ThiS is a small sulfur-carrier protein of thiamine biosynthesis. The site in question is a patch of its strands and neighbouring loops, with a few helical residues, approached by a 93-residue minibinder.

Target: MTARVVLPGLLRDLADGAAELPVELEGPAPLADVLDLAFEPWPILASRIRDERGEIRRHVNVFVDGEDAKRAEGVRTEVGPQATVHVINAVSGG

Starting binder: SNVTIDTVVGYTKYLFKDPHTRQILIDIVKAGNVDDLATFLRIKQGKDKSPKFKKHVIKFLQLHIQALENQDKKKNKKKIKILKKFLKEVKAQ

All structures and outcomes here come from computation, with nothing measured by experiment. Every substitution is made in the binder, and each trial is compared with the parent, the best design so far.

## Trial 1: Phe40 to Ile

Binder Phe40, in helix 3, rests against target Phe63. How does Ile compare?

Prediction: It probably underperforms the parent. Ile40 meets target Ile88 instead, suggesting that the lost contact between aromatic rings matters. Phe40 stays.

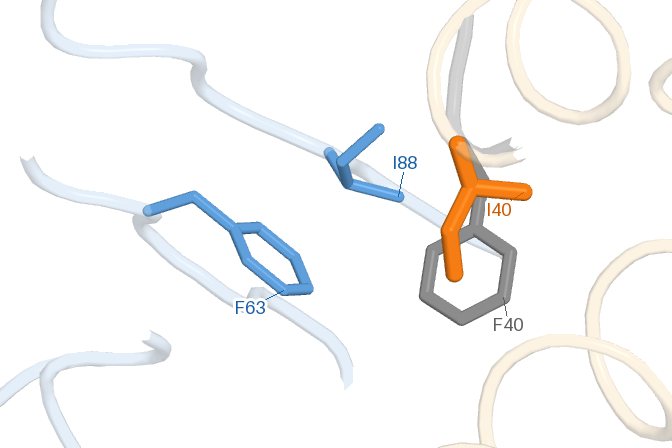
Phe40 to Ile, with the old side chain gray, the new one orange, and target Phe63 and Ile88 blue. These views use one predicted model apiece and draw its polar contacts as dashes; the text follows the consensus of the predictions, so the two can differ.

## Trial 2: Thr21 to Trp

Binder Thr21, in helix 2, grazes target Arg71. Does a Trp variant bind more tightly?

Prediction: Yes, more tightly. Trp21 lies against target Phe63, Asp68 and Arg71. That coverage may help, though it does not establish that a ring is required. Trp21 joins the parent.

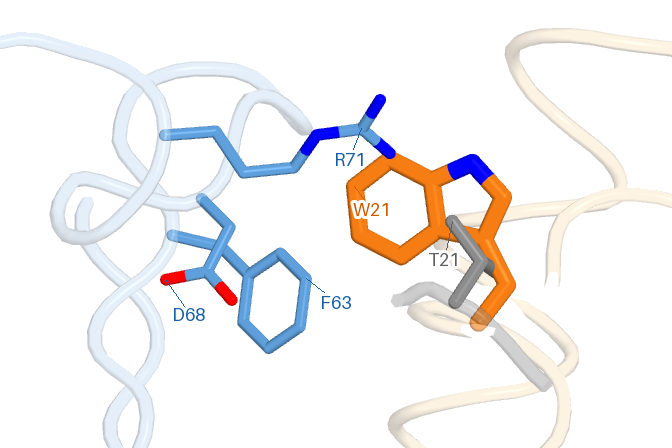
Thr21 to Trp, beside target Phe63, Asp68 and Arg71.

## Trial 3: Ile43 to Met, Lys47 to His

In helix 3, binder Ile43 contacts target Phe63, Gly66 and His86. Binder Lys47 touches target Gly66, hydrogen-bonds to Asp65's backbone and forms a salt bridge with Glu67. What do Met43 and His47 do to affinity?

Prediction: They reduce it. Met43 keeps the same partners, but His47 retains only the backbone bond. The lost salt bridge is a plausible cause, though neither substitution is tested alone. Both are dropped.

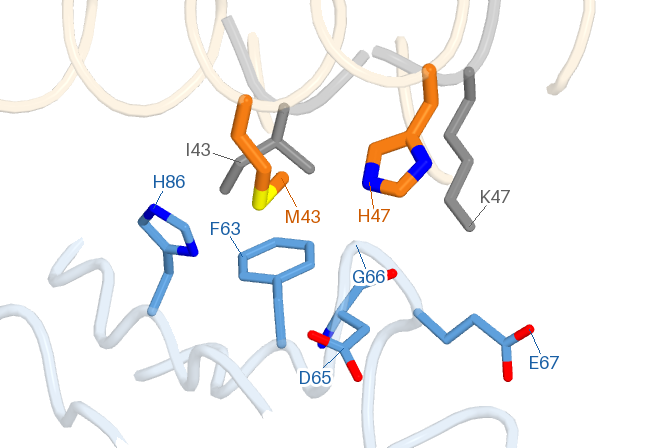
Ile43 to Met and Lys47 to His, with target Phe63, Asp65, Gly66, Glu67 and His86.

## Trial 4: Lys44 to Met, His64 to Tyr

Binder Lys44 (helix 3) and His64 (helix 4) make no lasting contact with ThiS. Do Met44 and Tyr64 weaken or strengthen the grip?

Prediction: They strengthen it. Met44 only brushes target Phe63 and Tyr64 stays off the interface, so the contacts explain little and neither can take the credit. Both carry forward.

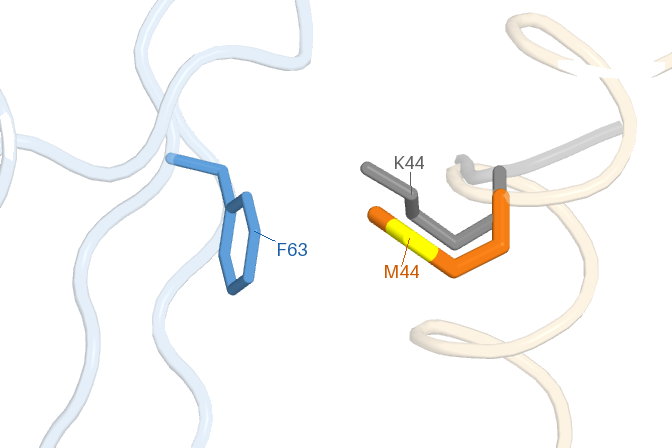
Lys44 to Met, near target Phe63.

## Trial 5: Ala31 to Tyr

Binder Ala31, in helix 2, touches target Ala90. Tighter or looser with Tyr?

Prediction: Neither, really. Tyr31 adds target His59 and Val91, while binder Ile28 loses target Ile88, perhaps cancelling the gain. Ala31 stays.

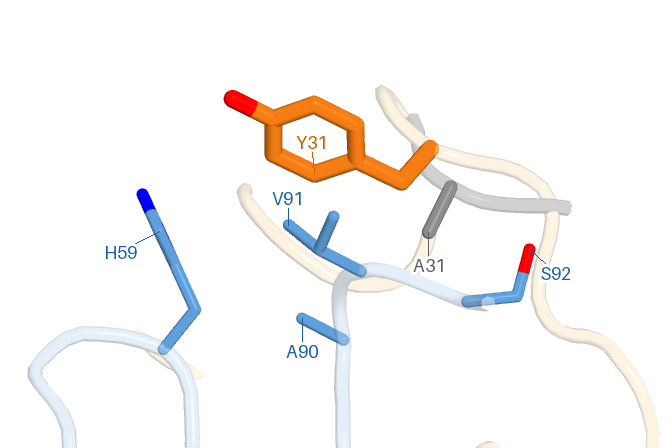
Ala31 to Tyr, with target His59, Ala90 and Val91.

## Trial 6: His20 to Tyr

Binder His20, in helix 2, hydrogen-bonds to target Asp68 and leans on Arg71. How does Tyr fare?

Prediction: It probably matches the parent. Tyr20 keeps both partners and adds a hydrogen bond to target Asn61. Either polar ring seems to serve, and His20 stays.

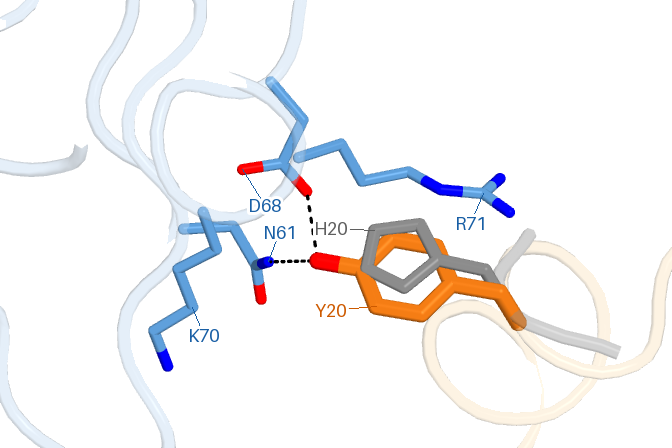
His20 to Tyr, with target Asn61, Asp68 and Arg71.

## Trial 7: Trp21 to Tyr, Ile43 to Val

Binder Trp21 and Ile43 share target Phe63 among their partners. Do the smaller Tyr21 and Val43 bind more tightly?

Prediction: No, less tightly. Tyr21 loses target Asp68 and Arg71, while Val43 keeps its neighbours. Reduced packing at either position could be responsible. Neither is kept.

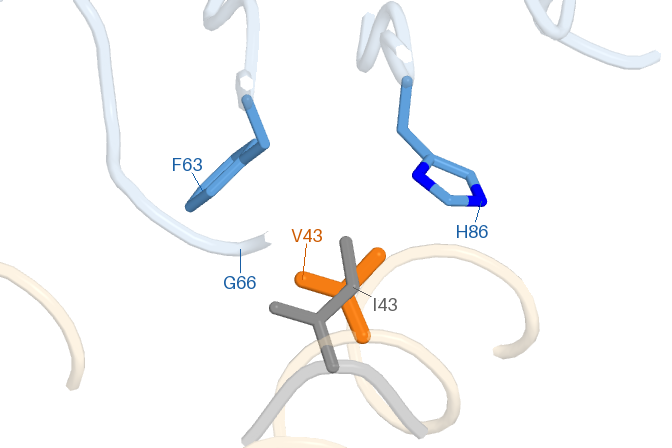
Ile43 to Val, with target Phe63, Gly66 and His86.

## Trial 8: Trp21 to Tyr, Ala31 to Ser

Binder Trp21 covers target Phe63, Asp68 and Arg71, and binder Ala31 meets target Ala90. What do Tyr21 and Ser31 do to affinity?

Prediction: They leave it about the same. Tyr21 only skims those partners, and Ser31 hydrogen-bonds to target Ala90's backbone. This points toward Val43 as the previous trial's problem, unless Ser31 compensates here. The parent stands.

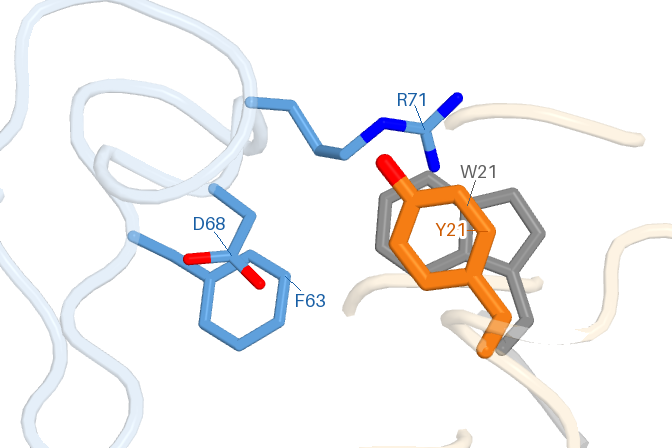
Trp21 to Tyr, with target Phe63, Asp68 and Arg71.

## Trial 9: Lys47 to Ile

Binder Lys47 pairs with target Glu67 and now hydrogen-bonds to Gly66's backbone. Does Ile weaken or strengthen the grip?

Prediction: It weakens it. Ile47 merely grazes target Gly66. A hydrocarbon side chain can make neither polar interaction, which likely explains the loss. Lys47 stays.

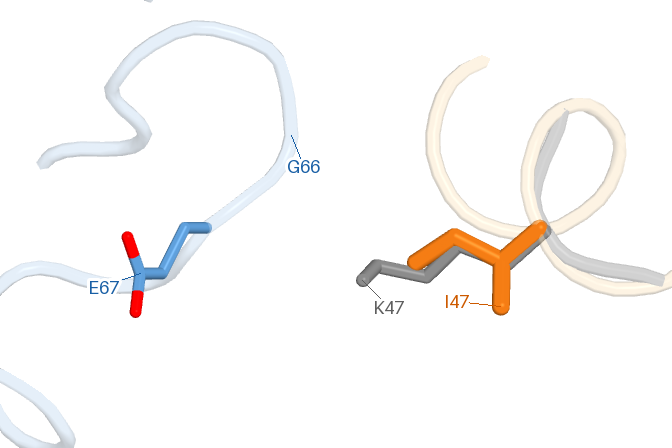
Lys47 to Ile, beside target Gly66 and Glu67.

## Trial 10: Ile28 to Leu

Binder Ile28, in helix 2, sits against target Ile88 and Ala90. Tighter or looser with Leu?

Prediction: Tighter. Leu28 has the same partners, so the contacts offer no clear reason. Branching farther from the backbone may fit this hydrophobic patch better. Leu28 joins the parent.

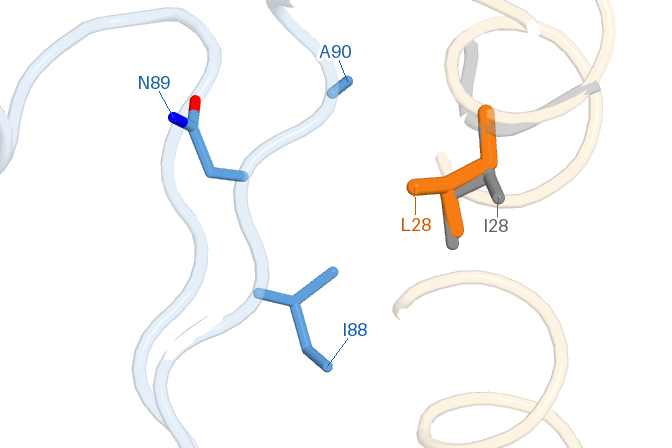
Ile28 to Leu, with target Ile88, Asn89 and Ala90.

## Trial 11: Lys52 to Glu

Binder Lys52, in helix 4, has no regular partner on ThiS. How does reversing its charge with Glu compare?

Prediction: It probably matches the parent. Glu52 is also away from the target, presumably too far for its charge to matter. Lys52 stays.

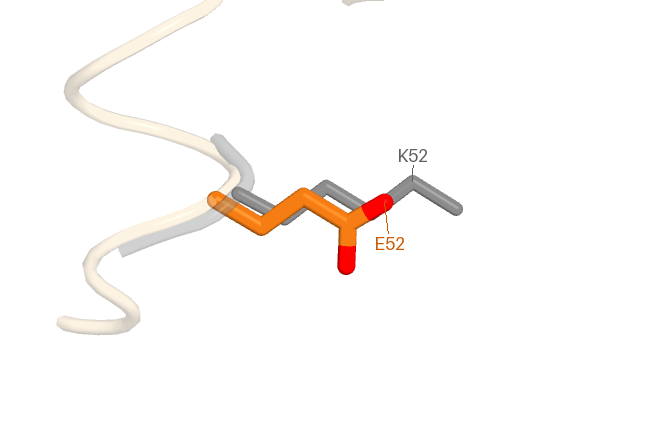
Lys52 to Glu, with no target residue close enough to draw.

## Trial 12: Ile43 to Leu

Binder Ile43 nestles against target Phe63, Gly66 and His86. Does Leu bind more tightly?

Prediction: No, about as tightly. Leu43 loses target Gly66 but keeps the two rings, which may be enough. Ile43 stays.

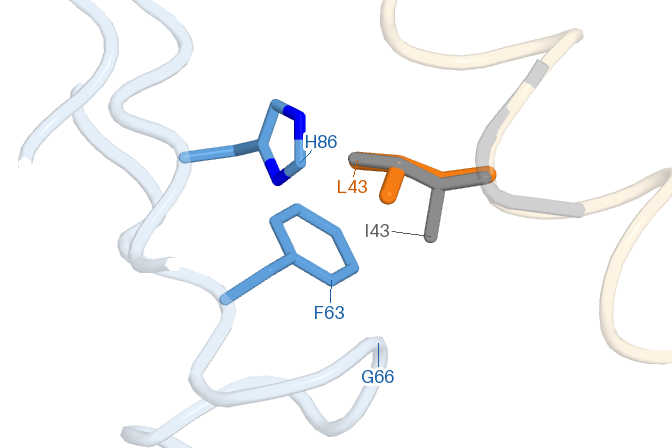
Ile43 to Leu, with target Phe63, Gly66 and His86.

## Trial 13: His20 to Lys

Binder His20 engages target Asp68 and Arg71. What does Lys do to affinity?

Prediction: It reduces it sharply. Lys20 holds neither partner. A flexible, positive chain may be a poor replacement for a ring beside the target's positive Arg71. His20 stays.

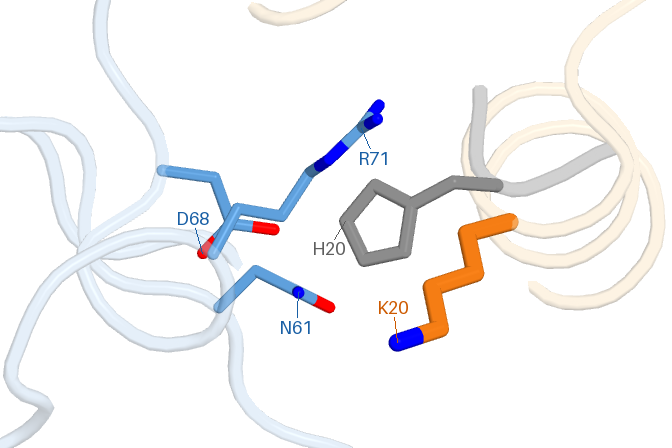
His20 to Lys, with target Asn61, Asp68 and Arg71.

## Trial 14: His20 to Tyr

The parent now carries Leu28, and its His20 still contacts target Asp68 and Arg71. Does Tyr weaken or strengthen the grip in this setting?

Prediction: Neither, the grip is essentially unchanged. Tyr20 again keeps both partners and bonds to target Asn61, suggesting that a hydrogen-bonding ring is what counts. The parent stands.

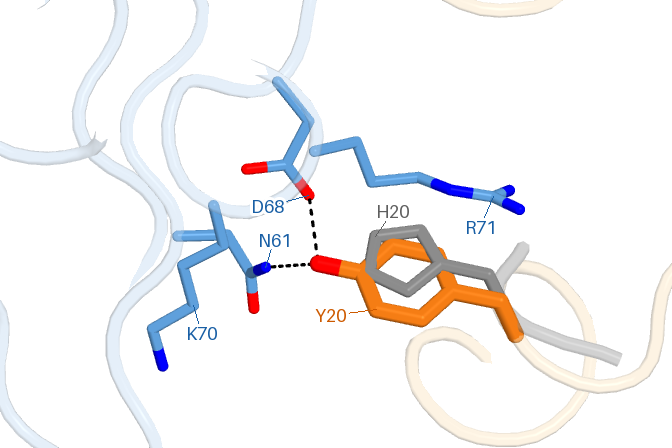
His20 to Tyr, beside target Asn61, Asp68 and Arg71.

## Trial 15: Ile24 to Tyr

Binder Ile24, in helix 2, rests on target Asn61. Tighter or looser with Tyr?

Prediction: Much looser. Tyr24 adds packing and a backbone hydrogen bond with target Ile88, but binder Leu28 loses that same partner. The bulky ring may crowd the interface. Ile24 stays.

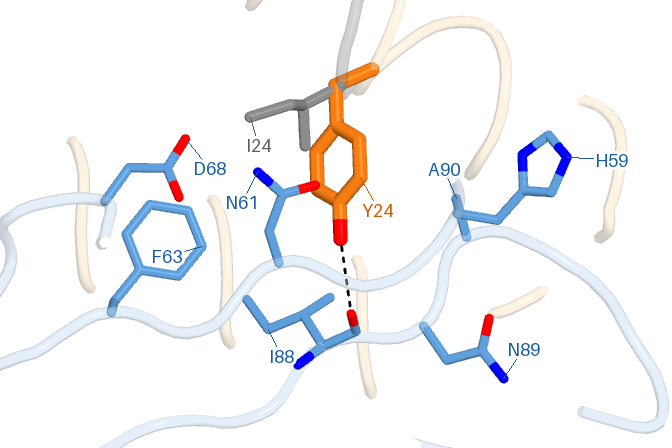
Ile24 to Tyr, among target residues including Asn61, Phe63 and Ile88.

## Trial 16: Trp21 to Asn

Binder Trp21 spans target Phe63, Asp68 and Arg71. How does the small, polar Asn compare?

Prediction: It probably matches the parent. Asn21 only brushes target Arg71, much as Thr did, so contacts alone explain neither this tie nor Trp's earlier gain. Trp21 stays.

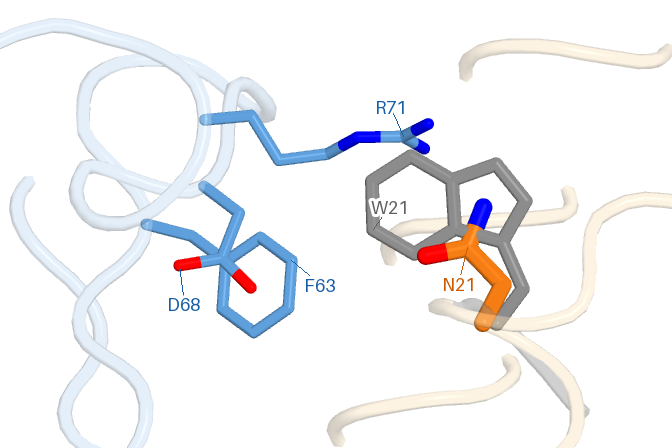
Trp21 to Asn, with target Phe63, Asp68 and Arg71.

## The resulting design

The best design combines Thr21 to Trp, Ile28 to Leu, Lys44 to Met and His64 to Tyr. It is predicted to bind far better than the start, with a confidently modelled interface.

Final binder: SNVTIDTVVGYTKYLFKDPHWRQILIDLVKAGNVDDLATFLRIMQGKDKSPKFKKHVIKFLQLYIQALENQDKKKNKKKIKILKKFLKEVKAQ

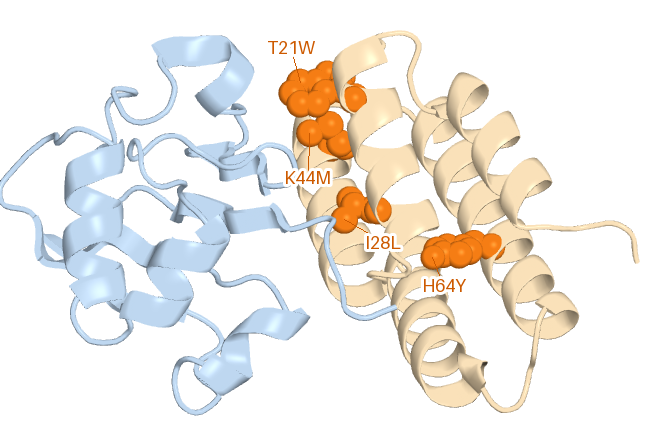
The final complex, with the target pale blue, the binder pale orange and the substituted side chains as orange spheres.

## What ThiS wants from a binder

The predictions favor a hydrophobic centre, supplied by binder helices 2 and 3, over target Phe63, Ile88 and Ala90. On the binder, that means aromatic Phe at 40, Leu at 28, Ile at 24, and Ile or Leu at 43. Trp at 21 improves on Thr, although Asn later does about as well. Met44 and Tyr64 are supported only as a pair.

Around that centre, the predictions favor a hydrogen-bonding ring, His or Tyr, at binder position 20 for target Asp68 and Arg71, and binder Lys47 for target Glu67. Binder Asp18 and Asp36 also make modelled polar contacts, but are never varied.

The binder substitutions to avoid are Lys at 20 and Tyr at 24 above all, followed by Ile at 40 or 47. Extra contacts alone do not ensure tighter predicted binding, especially when a neighbour loses its own.